Designing a nanobody against a bacterial GNAT acetyltransferase

The surface our binder covers has two parts: the target's N-terminal tail with the strand that follows it, and the face of a helix with the loop at its end. The target is a bacterial acetyltransferase of the GNAT family, and the binder is a nanobody of 113 residues. Nothing here is measured in a lab; every structure and every outcome is computed.

Here is the target: MHTSSQRGAYRISTDPQQLDLAAVHAYLAQSYWSPGVARERVERAAANSLCFGLFHGAQQVGFARVVTDKTTFAYLADVYILEAYRGQGLSKWLMQTILAHPDLQGLRRFMLATRDAHSLYAQFGFTALANPGRLMEMHRPAA

And here is the starting nanobody: DVQLVESGGGLVQPGGSLRLSCAASESTFSKSNLAWYRQGPGEQRELVAVISPNGIILYADSVKGRFTISRDNAKNMVYLLMSNLRPEDTAVYYCNRGKSKPWGQGTQVTVSS

The two are predicted to dock like this:
């Protein structure tokens, strides 16, 4: 079931057929967290996640990707608003829309990693890990 | 704990309108996402619309442009205004706080000529 939300000339949609994956790839390949990412990896990740496209008319101007089993856990990844569209509250609206999504209710844990957007996510109840020593990772740097 | 009671269903002709109501207990109403779901004959329960405490509204694509969800915090009510109804909108409609059990009795909407 796909959903949509509207705010003035902007809308957010979870319909995968509306995503402009070329635009998403172009942005992510230049991002600090996934520089040079292959188009095929962006497409595969999107196909296996709950994705939110943010649009101004026909143009995709924002994106978020949620890795989730829709029951116990979610991880928020690849959030962006194109620079020309920042400063209008679109990131806050995107987060509000994600957190209102019915498939993301009742989760035991909703996680993210951010370099410099802590104040945005704190508005929605995200905090630093209370016990970071309980989390382990197998890290594979981008080759 | 919020108790949710649905009403306003009925028999209506294609193209017609109905307004469904969801009465909530006075406790945590203003702090909850509230949603309408529906279940047609032999089908799984599916989302129709969500309204969040801060006024974010989501619609299933199948009802976008035809249905309007709203809330009245003073009356602890959530509404679903259904316009341009089609036979495929025939279902039992439920109000809920994001798929939480227990579900209410629902209200039957039947769209038939």
């Amino acid at each position: 079931m796909h959903t949509s939300s509207q705010r003035g000339a902007y809308r957010i949609s979870t319909d995968p057929q509306q995503l402009d994956l070329a635009a998403v790839h172009a942005y992510l390949a230049q991002s600090y967290w996934s520089p040079g990412v292959a188009r095929e990896r962006v497409e595969r990740a999107a196909a296996n996640s709950l994705c939110f496209g943010l649009f101004h008319g026909a143009q995709q101007v924002g994106f978020a990707r949620v890795v989730t089993d829709k029951t116990t856990f979610a991880y928020l990844a690849d959030v962006y608003i194109l620079e020309a569209y920042r400063g209008q509250g679109l990131s806050k609206w995107l987060m509000q829309t994600i957190l209102a999504h019915p498939d993301l209710q009742g989760l035991r844990r909703f996680m993210l990693a951010t370099r410099d957007a802590h104040s945005l996510y704190a508005q929605f109840g995200f905090t630093a890990l209370a016990n970071p020593g309980r989390l382990m990772e197998m890290h594979r740097p981008a080759a | 704990d919020v108790q949710l009671v649905e009403s306003g269903g009925g028999l209506v002709q294609p193209g017609g309108s109905l307004r469904l109501s969801c009465a909530a207990s006075e406790s945590t109403f203003s702090k909850s996402n509230l949603a309408w779901y529906r279940q047609g004959p032999g089908e799984q329960r599916e989302l129709v619309a969500v309204i969040s405490p801060n006024g974010i509204i989501l619609y299933a694509d199948s009802v976008k442009g035809r249905f309007t969800i709203s809330r009245d915090n003073a009356k602890n009510m959530v509404y679903l205004l259904m316009s341009n109804l089609r036979p495929e909108d025939t279902a039992v409609y439920y109000c809920n706080r994001g798929k939480s059990k227990p579900w209410g009795q629902g209200t039957q909407v039947t769209v038939s000529s």

We number each chain sequentially, without an antibody scheme. In the starting model, binder residues I57, Y59 and D61 use their backbones to hydrogen bond with the target's S5, S4 and H2. The binder's I56 and L58, in CDR2, lie against the helix, while its L47 and V50 meet target P102 in the loop. Along that loop, binder N33 hydrogen bonds to target Q105, and binder K99 forms a salt bridge with target D103. We compare each mutant with the parent sequence, meaning the best design so far.

Mutant 1. We assess L to F at position 58, and the binder is predicted to fall far short of the parent sequence. L58 sits among the target's T3, A100 and H101, where strand and helix come together. With phenylalanine there, the nanobody cannot be placed reliably on the target, so we have no new contacts to read. A plausible inference is that a rigid ring is too bulky for this space. We keep L58.

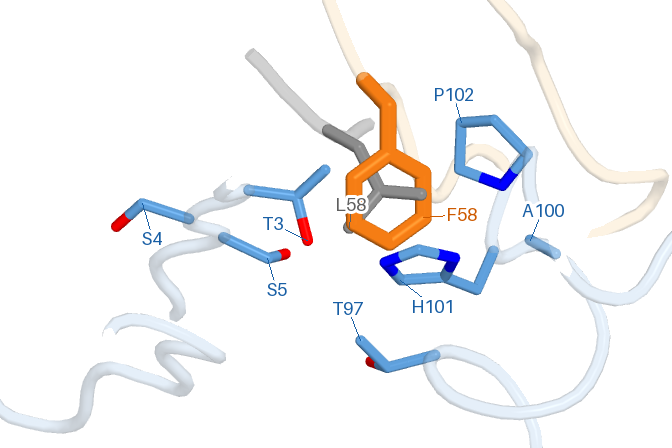
L to F at binder position 58, with the old side chain in gray, the new one in orange, and target residues including T3, A100 and H101 in blue. These views use one predicted model apiece and draw its polar contacts as dashes; the discussion ignores those that don't recur across predictions.

Mutant 2. When we model I to H at positions 56 and 57, with K to Y at position 99, the complex is strongly destabilized. In the parent sequence, I56 rests on target Q96 and T97, I57 bonds through its backbone to target S5, and K99 pairs with target D103. The mutant has no dependable binding arrangement. Polar rings in CDR2 or the missing charge could be responsible, and we adopt none of the three.

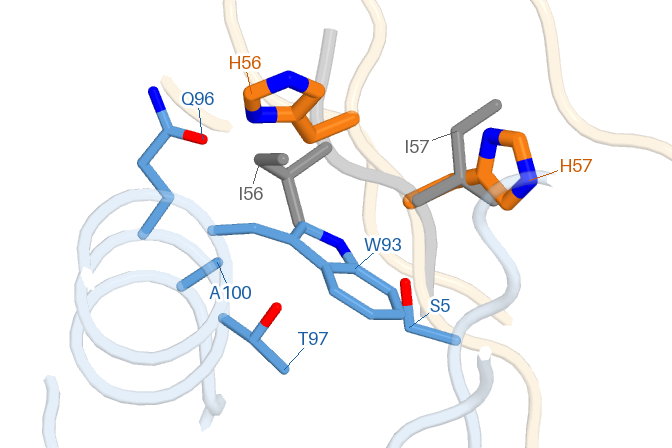
I to H at positions 56 and 57, laid onto the earlier design's pose beside target S5, W93, Q96, T97 and A100.

Mutant 3. With I to V at position 56 and K to G at position 101, predicted affinity increases. V56 touches target Q96 and T97 just as isoleucine does, so a shorter branched side chain still reaches the helix. Binder position 101, in CDR3, makes no lasting contact before or after. The contacts do not explain the gain or tell us which substitution earns it. Both enter the parent sequence.

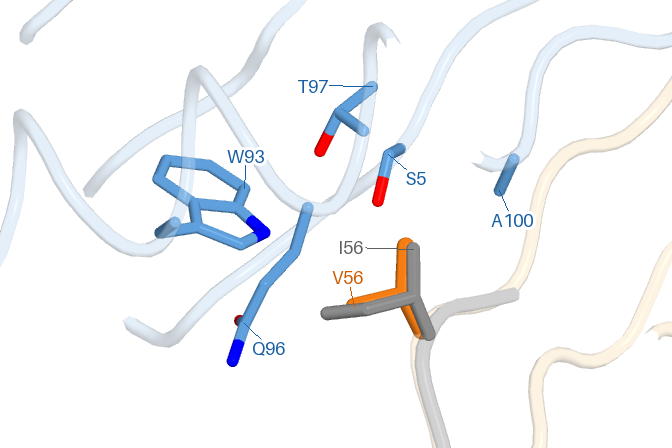
I to V at position 56, with target W93, Q96 and T97 among the residues drawn.

Mutant 4. We check I to H at position 57 and K to M at position 99 in silico, and it looks like a large downgrade. The parent's backbone bond to target S5 and salt bridge to target D103 give way to an uncertain placement. Methionine cannot form a salt bridge, and histidine may support an extended backbone less well than isoleucine. As in mutant 2, these positions change together, so we cannot separate them. The parent sequence stands.

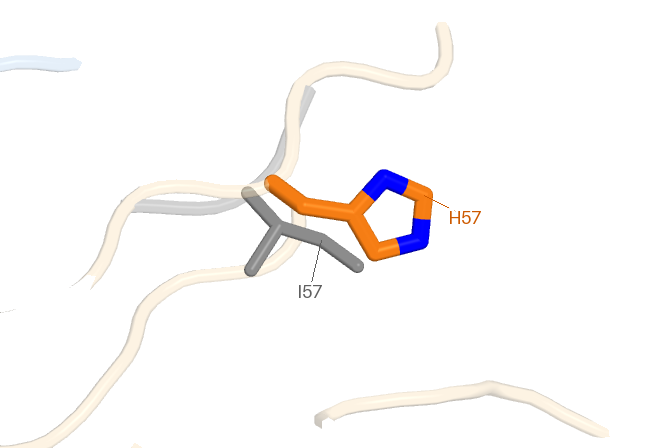
I to H at position 57, with no target residue near enough to draw.

Mutant 5. We assess V to W at position 50, N to Q at position 54 and Y to S at position 59; the binder is predicted to underperform the parent sequence badly. Beforehand, V50 touches target P102, N54 touches target Q96, and Y59 pairs backbone to backbone with target S4. Afterward, no convincing complex emerges. Tryptophan may crowd the proline, or losing the tyrosine ring may loosen the binder's own strand. We discard all three.

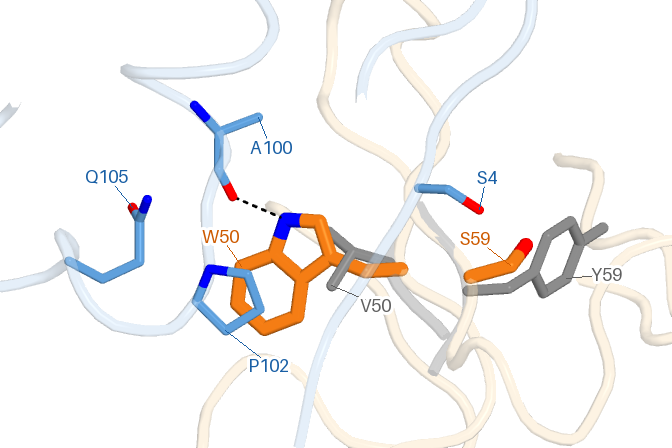
V to W at position 50 and Y to S at position 59, with target S4, A100, P102 and Q105.

Mutant 6. When V to I at position 50, S to M at position 52 and Y to T at position 59 are modeled, the complex is much less stable, and its geometry is unresolved. The parent's contacts with target P102 and S4 are again involved, along with S52, which only grazes target A100. Both positions facing the end of the helix grow, so crowding is possible, but so is a need for tyrosine at 59. Nothing carries forward.

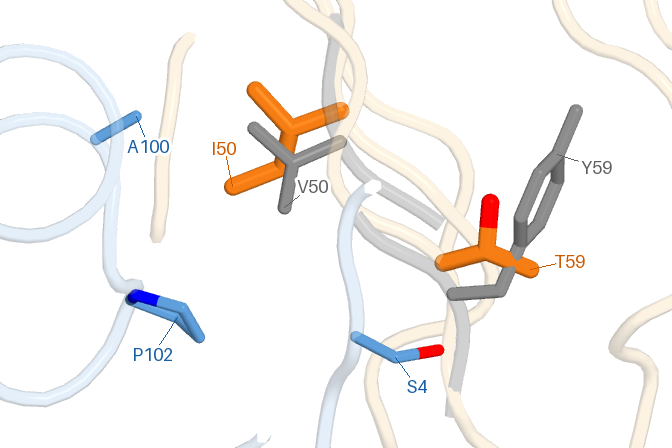
Y to T at position 59 and V to I at position 50, with target S4, A100 and P102.

Mutant 7. With L to H at position 58, affinity is expected to drop sharply. Leucine nestles against target T3 and A100, whereas the histidine mutant finds no reliable seat. Two different rings have now failed here as single substitutions, which suggests that the site prefers an aliphatic shape. Leucine stays.

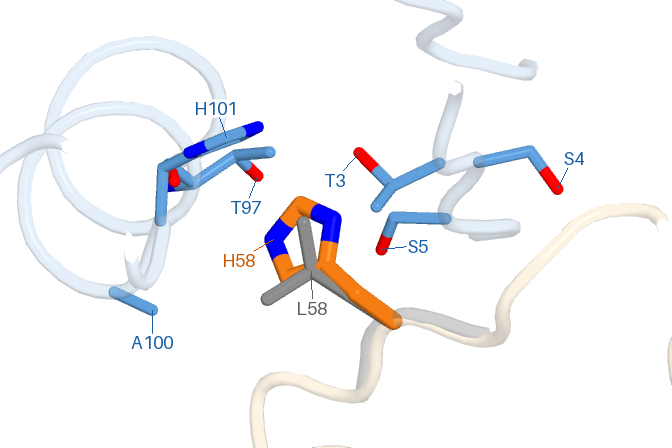
L to H at position 58, laid onto the earlier design's pose near target T3, T97, A100 and H101.

Mutant 8. We check V to W at position 50, S to F at position 52 and Y to T at position 59 in silico, and it looks like a major step down, with no trustworthy placement. Large rings replace small residues beside target P102 and A100, and the residue pairing with target S4 changes again. Mutants 5, 6 and 8 all enlarge position 50 and remove Y59, so either could be the common cause. We keep the parent sequence.

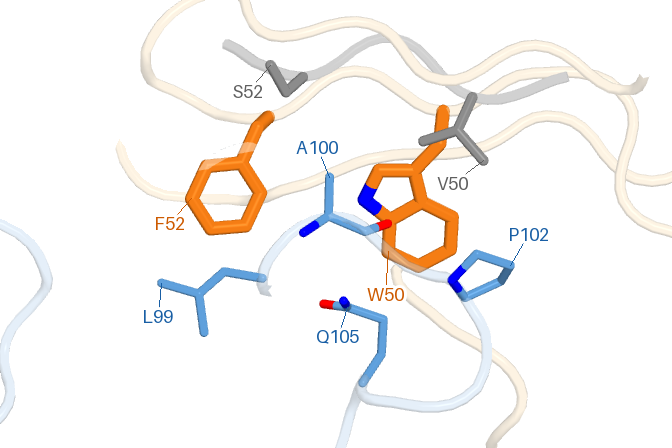
V to W at position 50 and S to F at position 52, with target L99, A100, P102 and Q105.

Mutant 9. We assess L to I at position 58, and the binder is predicted to outperform the parent sequence. Isoleucine keeps the contacts with target T3 and A100 and also reaches T97. Nearby, binder D61 gains a contact with target T3 and a hydrogen bond to S4. The two side chains are the same size, so branching closer to the backbone probably gives a better fit between strand and helix. I58 joins the parent sequence.

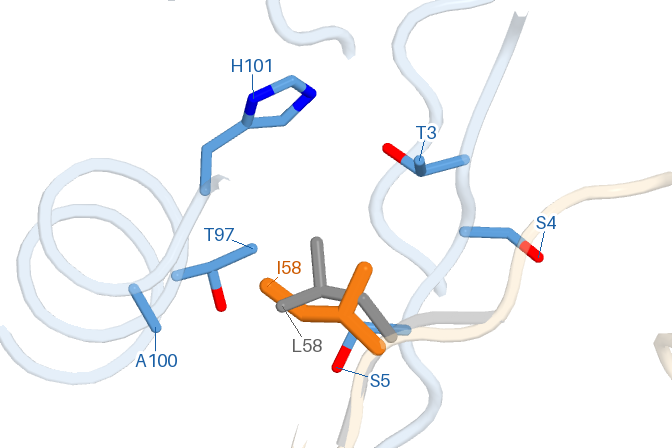
L to I at position 58, among target residues including T3, S4, T97 and A100.

Mutant 10. When we model G to D at position 55, I to E at position 57 and S to R at position 100, the complex is stabilized. E57 retains the bond to target S5, as a backbone interaction can with a different side chain. Binder positions 55 and 100 have no persistent target contact in either design. Meanwhile D61 loses its newly gained contacts, and binder K64 loses a hydrogen bond to target S4, so the contacts do not account for the improvement. All three substitutions carry forward.

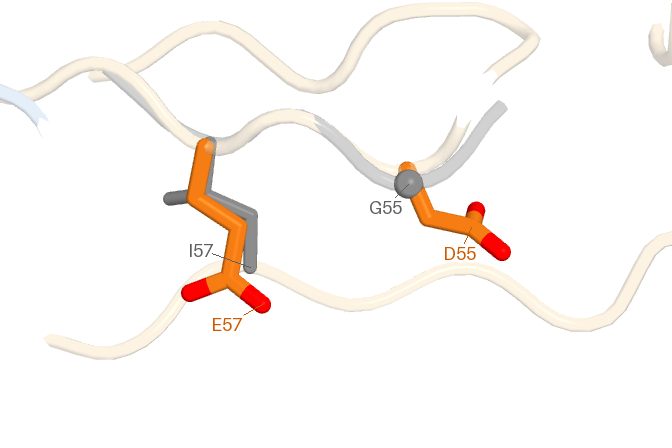
I to E at position 57 and G to D at position 55, with no target residue close enough to show.

Mutant 11. With L to M at position 34, I to L at position 58 and G to L at position 98, predicted affinity decreases. Position 34 stays off the interface. L98 lies against target P102 and Q105, where glycine only brushes Q105, but L58 gives up target T3 and T97 and holds just A100. Given mutant 9, the return to leucine at 58 is the likeliest cause, though it is not isolated here. The parent sequence is unchanged.

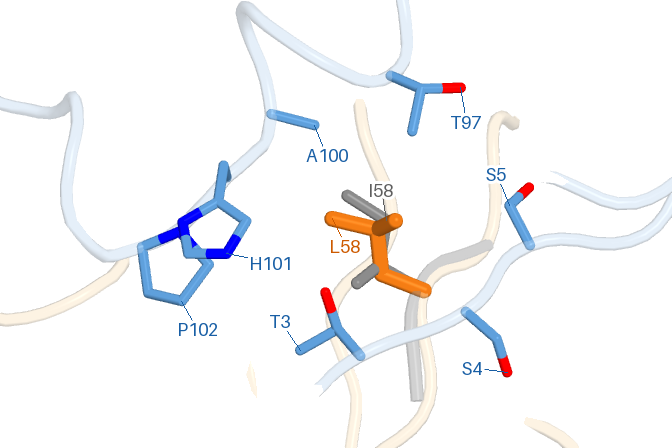
I to L at position 58, with target residues including T3, T97 and A100.

Mutant 12. We check V to M at position 56, E to Y at position 57, I to L at position 58 and G to Q at position 98 in silico, and it looks like a severe downgrade. In the parent sequence, V56 covers target W93, Q96 and T97, E57 bonds to S5, and I58 bridges strand and helix. Replacing all three may disturb the center of the interface, but the mutant's placement is too uncertain to tell, and Q98 could contribute. We take none of them.

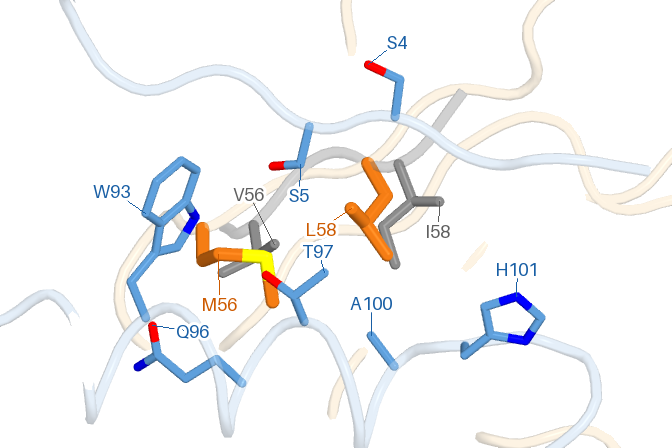
I to L at position 58 and V to M at position 56, near target W93, Q96, T97 and A100.

Mutant 13. We assess G to L at position 98 alone, and the binder is predicted to perform about like the parent sequence. Leucine again turns a glancing touch on target Q105 into packing against P102 and Q105, yet the added contact brings no clear benefit. This also points the loss in mutant 11 toward its other substitutions. We retain G98.

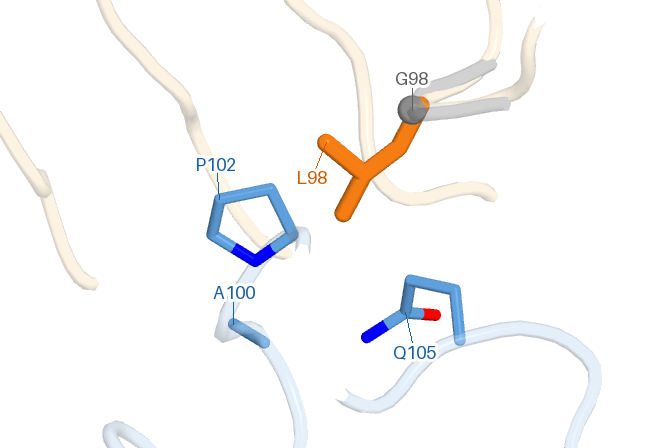
G to L at position 98, beside target A100, P102 and Q105.

Mutant 14. When we model P to N at position 53, N to V at position 54, G to L at position 98 and K to G at position 99, the complex becomes more stable. V54 takes over the contact with target Q96, and L98 covers target P102 and Q105, while binder N33 loses its hydrogen bond to Q105. Positions 53 and 99 have no regular contact before or after; the K99 salt bridge is already absent from this parent. Since L98 alone is neutral, the gain probably needs at least one of its companions, perhaps through nonpolar packing at 54 or altered loop flexibility. We adopt all four.

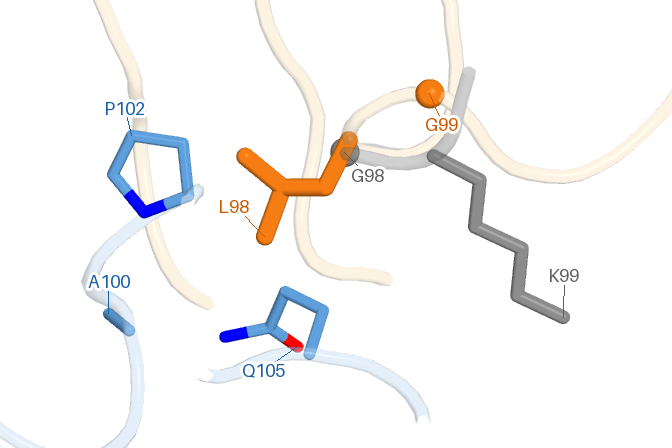
G to L at position 98 and K to G at position 99, with target A100, P102 and Q105.

Mutant 15. With K to L at position 31 and L to D at position 98, affinity is expected to fall. Position 31, in CDR1, does not engage the target either way. D98 loses target P102 and only skims Q105, and a short, charged side chain seems a poor partner for a nonpolar proline ring. That makes position 98 our main suspect, and we keep neither substitution.

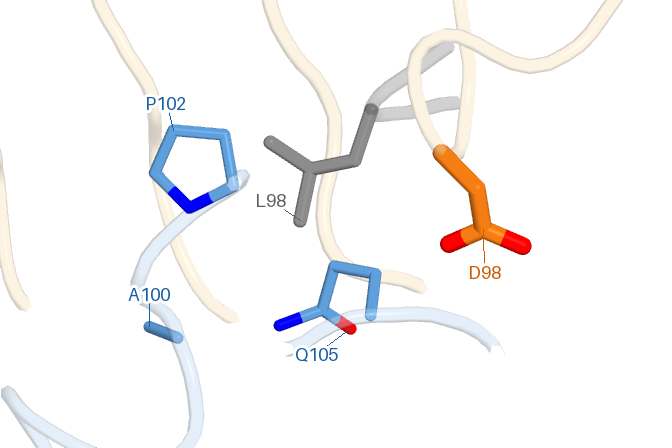
L to D at position 98, near target A100, P102 and Q105.

Mutant 16. We check K to L at position 31 by itself in silico, and it looks like a wash. Neither side chain holds a contact with the target, and this neutral result supports aspartate as the cause of the loss in mutant 15. K31 stays.

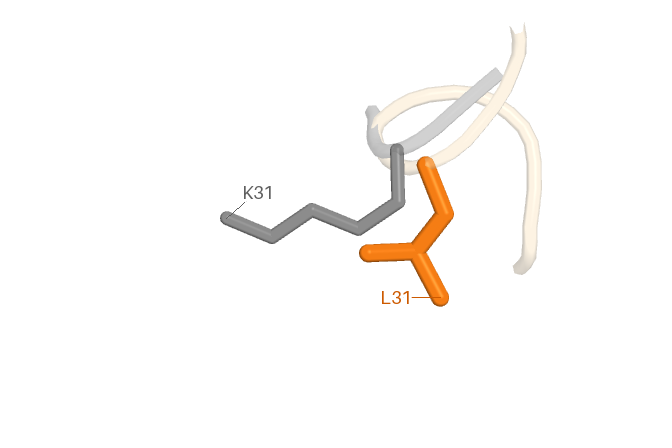
K to L at position 31, with no target residue within drawing distance.

The best design overall is mutant 14, which also carries the substitutions of mutants 3, 9 and 10. It is predicted to bind far better than the starting nanobody, and its interface is modeled with confidence.

Here is its sequence: DVQLVESGGGLVQPGGSLRLSCAASESTFSKSNLAWYRQGPGEQRELVAVISNVDVEIYADSVKGRFTISRDNAKNMVYLLMSNLRPEDTAVYYCNRLGRGPWGQGTQVTVSS

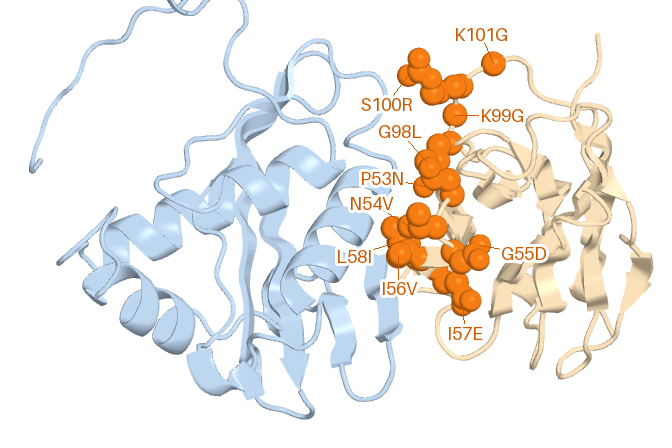
The whole final complex, with the target in pale blue, the binder in pale orange, and side chains that differ from the start as orange spheres.

So what does this target want from a binder? The predictions favor backbone hydrogen bonds from binder positions 57, 59 and 61 to target S5, S4 and H2, next to compact aliphatic side chains on the helix. The clearest preference is isoleucine at 58, against target T3, T97 and A100. Valine at 56, on target W93 and Q96, valine at 54, on Q96, and glutamate at 57 all belong to the favored design, though each arrives with other substitutions. Binder L47 and L98 cover target P102, and at 98 leucine appears preferable to aspartate without being a gain by itself.

The predictions disfavor phenylalanine or histidine at 58. With less certainty, because these changes come only in combinations, they also argue against rings at 57, larger residues at 50 and 52, and replacing Y59. The favored design does without the starting salt bridge, relying mainly on backbone pairing and closely fitted nonpolar side chains.